Design review of a minibinder against a bacterial HEAT repeat protein

The target was a bacterial HEAT repeat domain-containing protein, possibly a single domain of it. The site was a largely helical surface with hydrophobic patches among acidic side chains. All structures and binding outcomes here are computed, with no measured affinities behind them.

Target sequence: MITRLEAFSFLESHQPMPSDEKLTEIEIKKYEEVRTFFINNPDEQCVPLFLNSFGGKDGLGIYQMVEDVITMYKKEIVLPHILQALKNPYEGVQYWCIQIASNFPDESLLSPLSVFLQSEDQDIKAAAITAIAQLALNHIKAYEVLEILQKEIKEISDMDTKEFVIEVLTDIQNSI

Starting binder, 63 residues: MKTKKELAIELLEEYLEKLEEQLKELIESDEDRGYGRSIIARKIYNTKKKIKKVEKYDDSEER

Modelled complex:
Amino acid sequence: MITRLEAFSFLESHQPMPSDEKLTEIEIKKYEEVRTFFINNPDEQCVPLFLNSFGGKDGLGIYQMVEDVITMYKKEIVLPHILQALKNPYEGVQYWCIQIASNFPDESLLSPLSVFLQSEDQDIKAAAITAIAQLALNHIKAYEVLEILQKEIKEISDMDTKEFVIEVLTDIQNSI
Amino acid sequence: MKTKKELAIELLEEYLEKLEEQLKELIESDEDRGYGRSIIARKIYNTKKKIKKVEKYDDSEER
């Protein structure tokens, strides 16, 4: 059985995890074991460690359920760590933290998320557009978000993202 | 001993199951005017695509 010390030690030595191409079976199993440990043994000190642990945009399934750990904690605890993690230069950290941020809607996210609208990584850009749209759906800076999305829709190459933005634009305009 | 491919599919299918339960909950609660349903549906779609991508992965490295 993994101990609290072993769980923290694993995360501390993986800031971030290896890239997707370099992930091993042992690392996949251990990361999932650590995630499950903190589900069953809450400790808010794990929050910044998980948020900076993402080694790639895929992770072969190990990163998708990290938000289950993060959402155990209140916005006031998590949001400062999200804001700091969004400054991290590793694209895996950026990609997953943008998506996790959607669980903690707050006006302070608009400016940091908007930085990623200029990303050359289309997955990161699409994630940022989605997260920004979520702010408007939560009635946060809806007019400013509307202006951003109307400008950005012309440049969206991913059709699934474009369809989502069209839906959001329609919903925002109907609720105003 | 499970391969990386088998581990990845197992984890992604577990996530997919959780998403489908969340969507069912939102539909039954009738609290969400479609916004949460749309987001979860997109996550389900993307997860299914990822499973299909992983199923085609890496045959040369399978055990």
């Amino acid at each position: 059985m993994i101990t609290r010390l072993e769980a923290f030690s694993f995360l501390e030595s993986h800031q971030p995890m290896p890239s997707d191409e370099k992930l091993t079976e042992i690392e996949i199993k251990k990361y999932e074991e650590v995630r499950t440990f903190f589900i069953n043994n809450p400790d808010e000190q794990c929050v910044p460690l998980f948020l900076n642990s993402f080694g790639g945009k895929d992770g072969l399934g190990i990163y998708q359920m990290v938000e289950d750990v993060i959402t155990m904690y209140k916005k006031e605890i998590v949001l400062p760590h999200i804001l700091q993690a969004l400054k991290n230069p590793y694209e895996g950290v950026q990609y997953w933290c943008i998506q996790i941020a959607s669980n903690f809607p707050d006006e302070s996210l608009l400016s940091p998320l908007s930085v990623f609208l200029q990303s050359e990584d289309q997955d990161i850009k699409a994630a940022a557009i989605t997260a920004i749209a979520q702010l408007a759906l939560n009635h946060i800076k809806a007019y400013e978000v509307l202006e951003i999305l109307q400008k950005e829709i012309k440049e969206i190459s991913d059709m699934d993202t474009k369809e989502f933005v069209i839906e959001v634009l329609t919903d925002i305009q109907n609720s105003i | 001993m499970k391969t990386k491919k088998e581990l990845a599919i197992e984890l992604l299918e577990e996530y997919l199951e959780k998403l489908e339960e969340q969507l069912k909950e939102l539909i039954e609660s009738d609290e969400d005017r479609g916004y949460g349903r749309s987001i979860i549906a997109r996550k389900i779609y993307n997860t299914k695509k990822k499973i299909k991508k992983v199923e085609k992965y890496d045959d040369s490295e399978e055990r």

At the start, the binder's first helix lay across target Glu25, Ile28, Leu60, Gly61 and Met65, while its second reached target Glu67 and a patch including Leu137 and Glu167. Each round modified the working design, the best so far, and was compared with it.

The first round, Ala8→Ile in the binder's first helix, decreased predicted affinity. Alanine had rested against target Leu60. Isoleucine also reached target Ile28, but neighbouring binder Leu11 lost target Gly61 and Ile62. A side chain branched so near the backbone may have disturbed the seating of the helix.

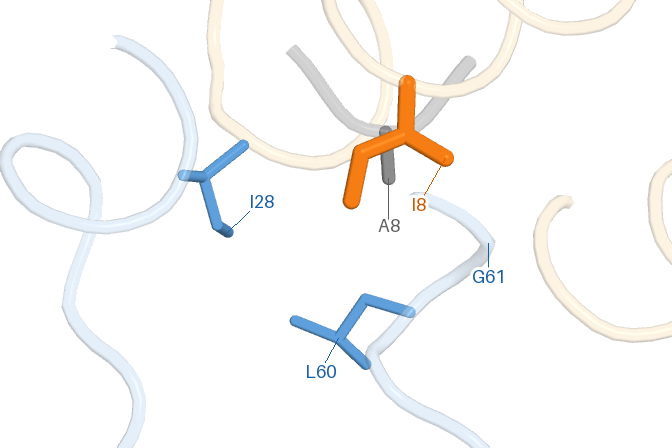
Ala8→Ile beside target Ile28, Leu60 and Gly61, with the old side chain gray, the new one orange and target residues blue. In every panel, a dashed line is a polar contact in that particular model; the text goes by what most predictions agree on, which may be fewer bonds.

Lys50→Ala, in the second helix, left predicted affinity about the same. Lysine had only grazed the target around Asp58 and Gln64, and alanine was similarly remote from target Gly61 and Gln64. Although the pose shifted, the long side chain seemed dispensable at this stage.

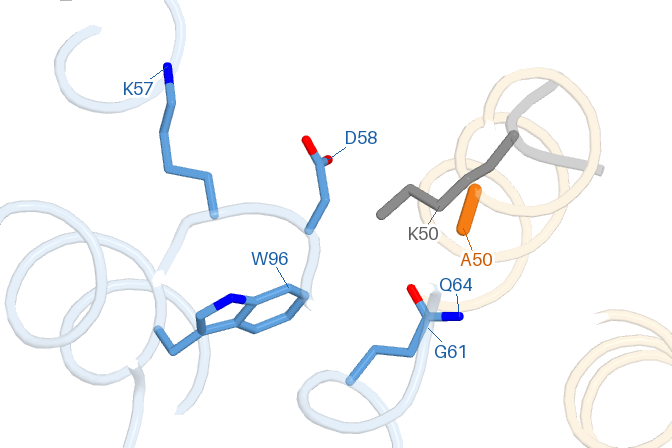
Lys50→Ala with target Asp58, Gly61, Gln64 and Trp96.

Tyr35→Ile, also in the second helix, increased predicted affinity. Tyrosine had leaned on target Leu137, whereas isoleucine lay against target Leu137, Glu167, Val168 and Asp171. The compact aliphatic group probably nested among these side chains better than a flat ring. Ile35 entered the working design.

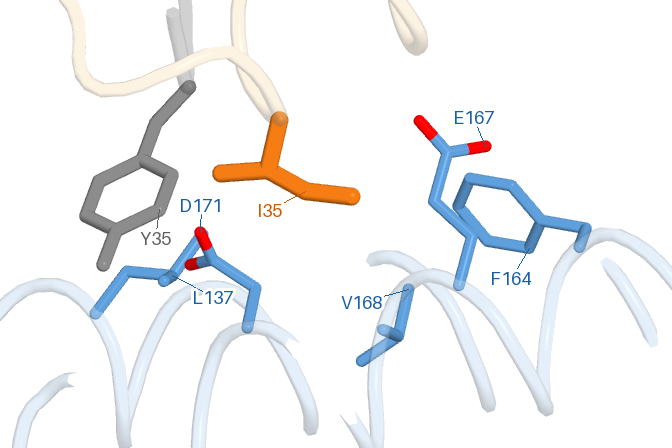
Tyr35→Ile among target Leu137, Glu167, Val168 and Asp171.

Predicted affinity decreased with Lys50→Tyr. In the working design, lysine now formed a salt bridge with target Asp58. Tyrosine gave that up for packing against target Asp58, Gly61 and Trp96 and a hydrogen bond to target Tyr95, and the pose moved. Since alanine had been tolerated earlier, accommodating the ring may have mattered as much as losing the charge.

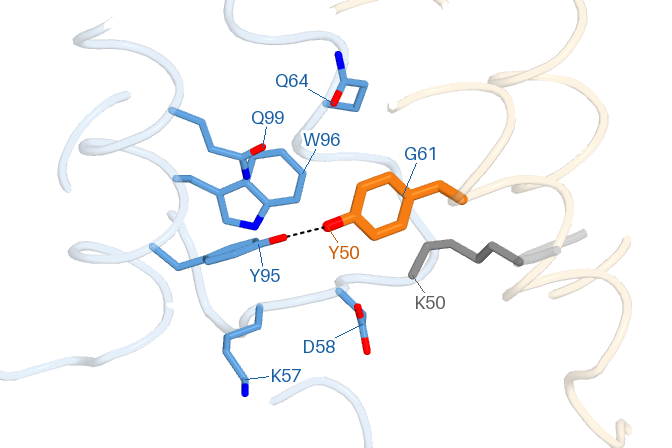
Lys50→Tyr near target Asp58, Gly61, Tyr95 and Trp96.

Thr3→Ser, in the loop before the first helix, also decreased predicted affinity. Both residues merely brushed target Glu25, so the contacts did not explain the loss.

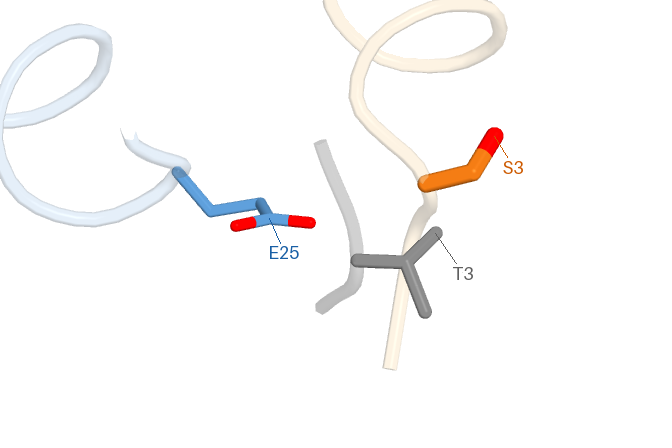
Thr3→Ser beside target Glu25.

Together, Lys2→Tyr and Arg42→Tyr made no clear difference to predicted affinity. Binder position 2 stayed at the fringe of target Glu25 and Lys29. In the second helix, Tyr42 kept arginine's contact with target Phe164 but lost its hydrogen bond to the backbone of target Asp160. New polar contacts elsewhere, including binder Lys18 with target Glu67, may have compensated.

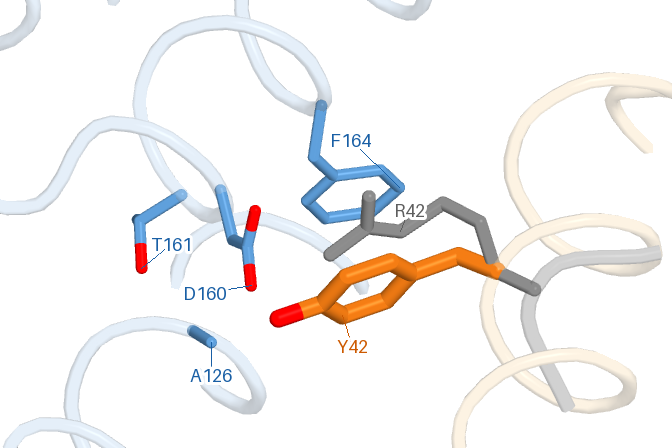
Arg42→Tyr near target Asp160, Thr161 and Phe164.

With Ala8→Tyr, predicted affinity held roughly steady. Tyrosine kept the contact with target Leu60, added target Gly61 and hydrogen-bonded to target Asp58, while binder Leu12 lost target Gly61. Size alone was therefore unlikely to explain the earlier isoleucine result, since tyrosine is larger but branches farther from the backbone.

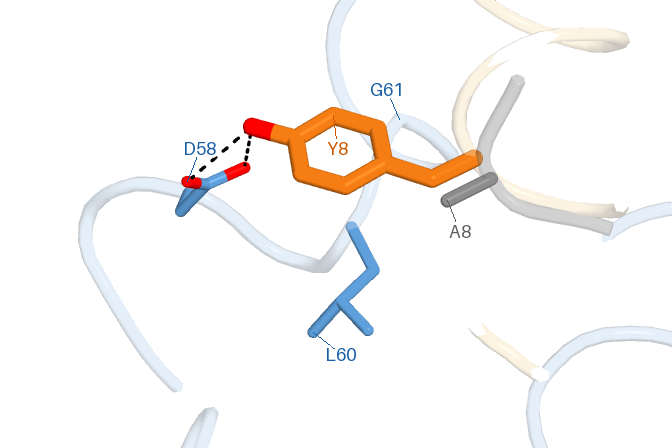
Ala8→Tyr with target Asp58, Leu60 and Gly61.

The pairing of Lys18→Tyr and Ile35→Trp decreased predicted affinity. In the first helix, Lys18 had touched target Met65 and formed a salt bridge with target Asp68, which tyrosine scarcely reached. Trp35 lay on target Leu137 and Asn138, giving up isoleucine's contacts with target Glu167, Val168 and Asp171. Either loss could have been responsible.

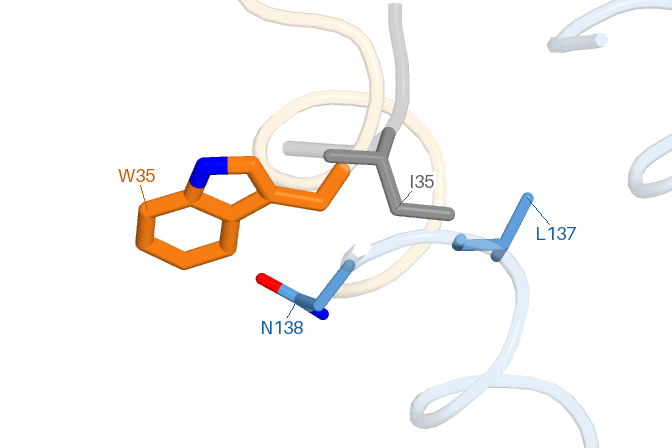
Ile35→Trp beside target Leu137 and Asn138, with the old binder laid onto the new pose.

Tyr15→Gln, in the first helix, produced a large decrease in predicted affinity. Tyrosine had packed against target Gln64 and Met65. Glutamine retained both and added hydrogen bonds to target Gln64 and the backbone of target Gly61. These apparently could not replace a broad aromatic face, perhaps because polar groups pay a price for leaving water.

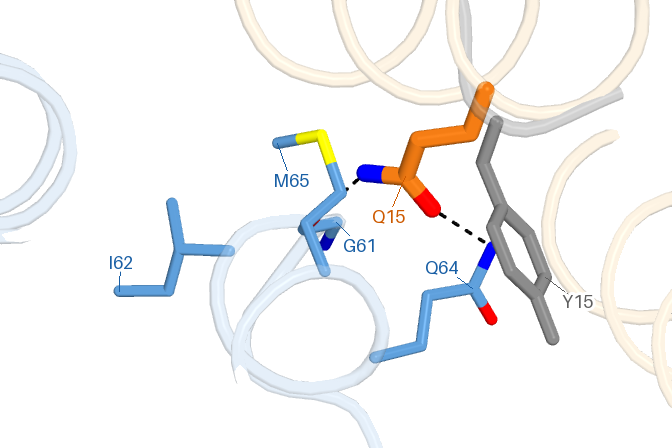
Tyr15→Gln with target Gly61, Gln64 and Met65.

Predicted affinity was essentially unchanged by Leu7→Phe in the same helix. Leucine had covered target Glu25, Ile28 and Lys29, and the ring kept the latter pair while exchanging Glu25 for Glu32. The extra bulk seemed only to relocate the packing.

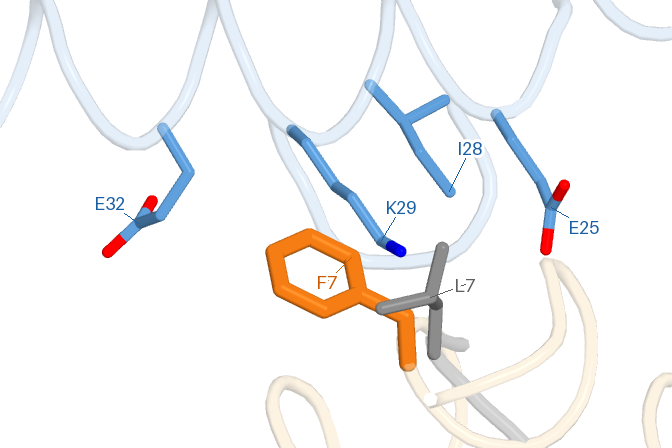
Leu7→Phe against target Glu25, Ile28, Lys29 and Glu32.

Leu7→Val with Leu11→Ile, a helical turn apart, increased predicted affinity. Valine kept leucine's partners, target Glu25, Ile28 and Lys29. Binder position 11 retained target Glu32 but traded Gly61 and Ile62 for Ile28 and Met65. The pose shifted, and binder Tyr15 gained packing and a hydrogen bond with target Asp68, while binder Glu14 no longer sat near the like charge of target Glu32. The pair plausibly reseated the helix, though neither replacement was tested alone. Both were carried forward.

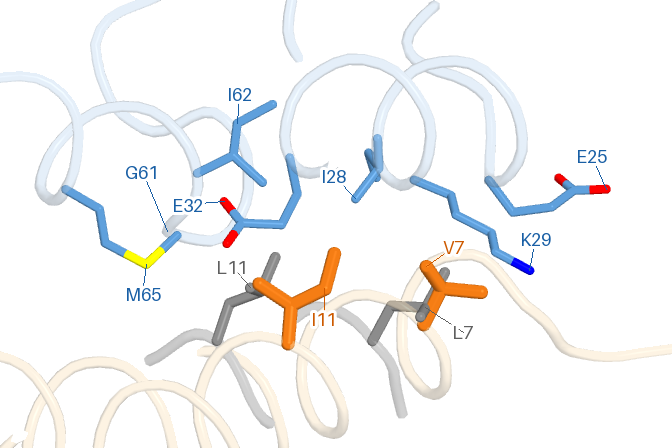
Leu7→Val and Leu11→Ile with target Glu25, Ile28, Lys29, Glu32 and Met65.

Combining Lys50→Arg and Lys53→Phe in the second helix decreased predicted affinity. Both lysines had formed salt bridges with target Asp58. Arginine preserved its bridge and the packing on target Gly61 and Gln64, but phenylalanine could only lie against the aspartate. The lost charge at binder position 53 was a plausible cause, although arginine's bulk could not be excluded.

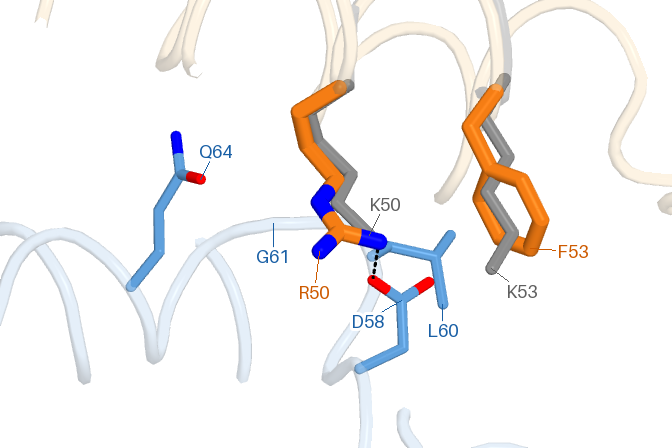
Lys50→Arg and Lys53→Phe around target Asp58, Gly61 and Gln64.

Arg63→Gln had no appreciable effect on predicted affinity. Neither side chain at the binder's C-terminus made lasting contact with the target.

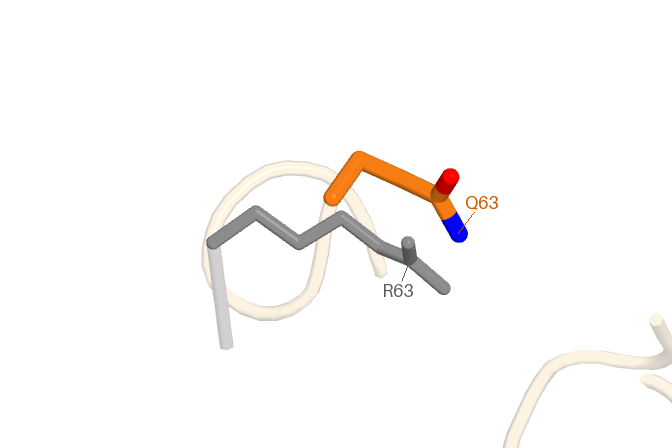
Arg63→Gln with the old binder laid onto the new pose and no target residue near enough to draw.

Predicted affinity decreased sharply with Leu12→Pro and Lys50→Pro. Leu12 had rested on target Gly61, and Lys50 had engaged target Asp58, Gly61 and Gln64, but the variant could not be placed reliably. Proline lacks the backbone hydrogen a helix needs, so placing one in each helix probably damaged the scaffold.

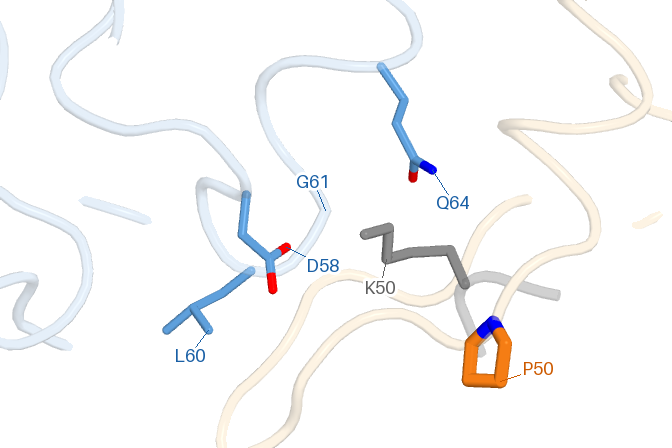
Lys50→Pro with target Asp58, Leu60, Gly61 and Gln64.

Ala8→Val with Ile11→His likewise brought a large decrease in predicted affinity. Binder position 8 moved from target Leu60 to Gly61. Histidine kept target Met65 and hydrogen-bonded to target Glu32 but lost target Ile28, and in the shifted pose binder Val7 lost its packing too. A polar ring in a hydrophobic position, renewed branching at position 8, or both may have unseated the helix.

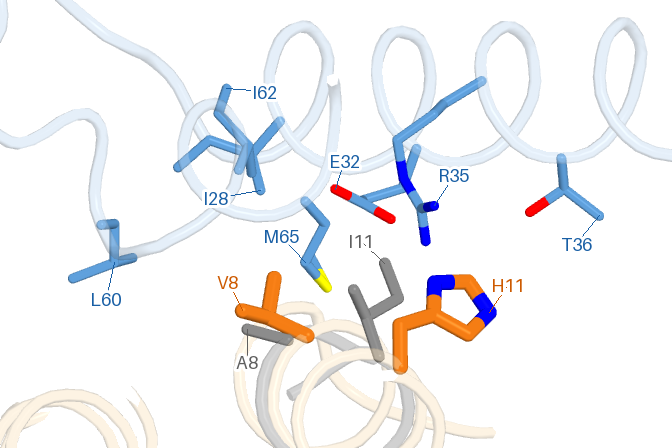
Ala8→Val and Ile11→His near target Ile28, Glu32, Leu60 and Met65, with the old binder laid onto the new pose.

Under Tyr15→His and Lys53→Gly, predicted affinity decreased steeply. Histidine still touched target Met65 but lacked tyrosine's packing and hydrogen bond with target Asp68. Glycine removed the salt bridge to target Asp58 and may have loosened the second helix. The result agreed with the earlier sensitivity of Tyr15, without separating the two replacements.

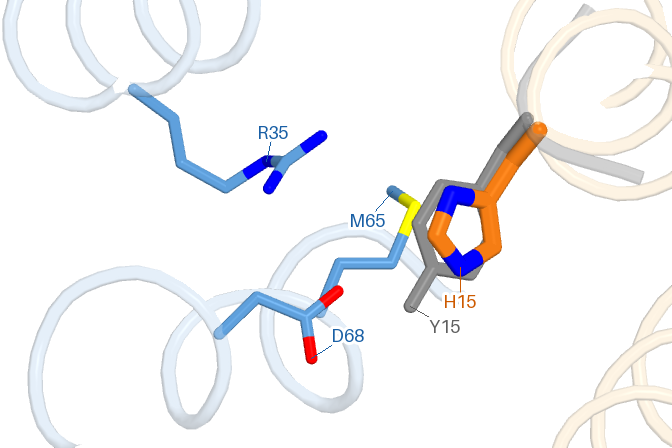
Tyr15→His near target Arg35, Met65 and Asp68.

Lys4→Arg, near the beginning of the first helix, increased predicted affinity. Lysine had hydrogen-bonded to the backbone of target Leu23 and touched target Leu23, Ile28 and Leu60. Arginine bonded to the backbones of both target Asp20 and Leu23 while lying against target Glu25 and Leu60. Its guanidinium group can donate hydrogen bonds in several directions, which probably anchored this end better. Arg4 joined the working design.

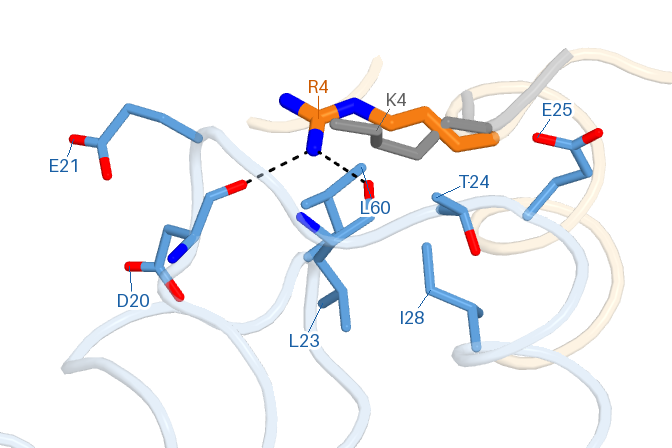
Lys4→Arg with target Asp20, Leu23, Glu25 and Leu60.

Arg4→Gln with Ile11→Leu caused a large decrease in predicted affinity. Arg4 had held the target backbone at Asp20 and Leu23, and Ile11 had covered target Ile28, Glu32 and Met65. No dependable pose emerged for the variant. Shorter, neutral glutamine may have lost the anchor, and leucine may have undone the reseating, but their shares remained unknown.

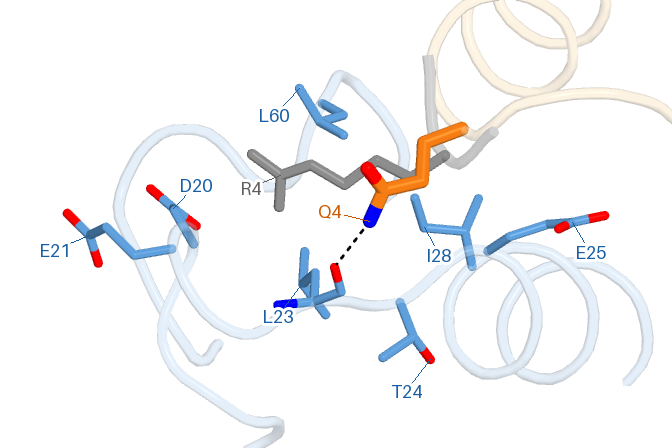
Arg4→Gln with target Asp20, Leu23, Glu25 and Leu60.

The best design overall carried Lys4→Arg, Leu7→Val, Leu11→Ile and Tyr35→Ile. Its predicted affinity was far above that of the starting binder, and its interface was modelled with confidence.

Final binder: MKTRKEVAIEILEEYLEKLEEQLKELIESDEDRGIGRSIIARKIYNTKKKIKKVEKYDDSEER

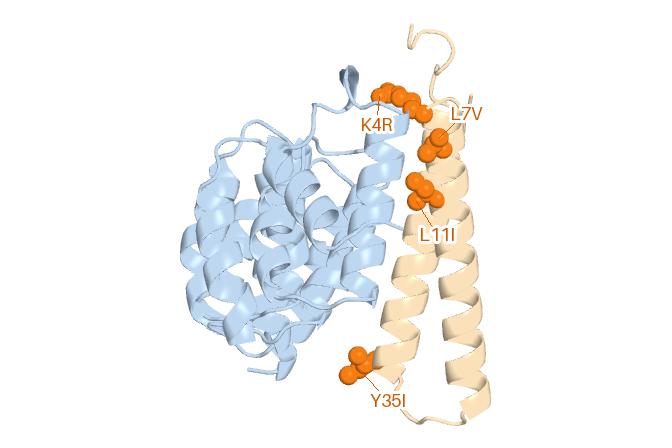
The final complex, with the target pale blue, the binder pale orange and side chains that differ from the start as orange spheres.

The predictions favored a first helix anchored by Arg4 at the target backbone of Asp20 and Leu23, with compact hydrophobic Val7 and Ile11 over target Ile28 and its neighbours. Binder Ala8 sufficed against target Leu60, Leu12 covered target Gly61, and aromatic Tyr15 spanned target Met65 and Asp68. On the second helix they favored positive side chains facing acids, with binder Arg42, Lys43 and Lys50 finally paired to target Glu67, Asp68 and Asp58, respectively. Binder Val54 and Tyr57 added packing on target Leu60. Ile35 helped when introduced but was not among the final contacts, so its lasting role was uncertain.

The predictions disfavored isoleucine at binder position 8, glutamine at 15, tyrosine at 50, serine at 3 and prolines within the helices. Paired replacements also cautioned against histidine at 11 or 15 and against removing the charge at 4 or 53. Added contacts often brought no predicted gain, and the favored designs kept the aromatic ring at 15 while refining the fit around it.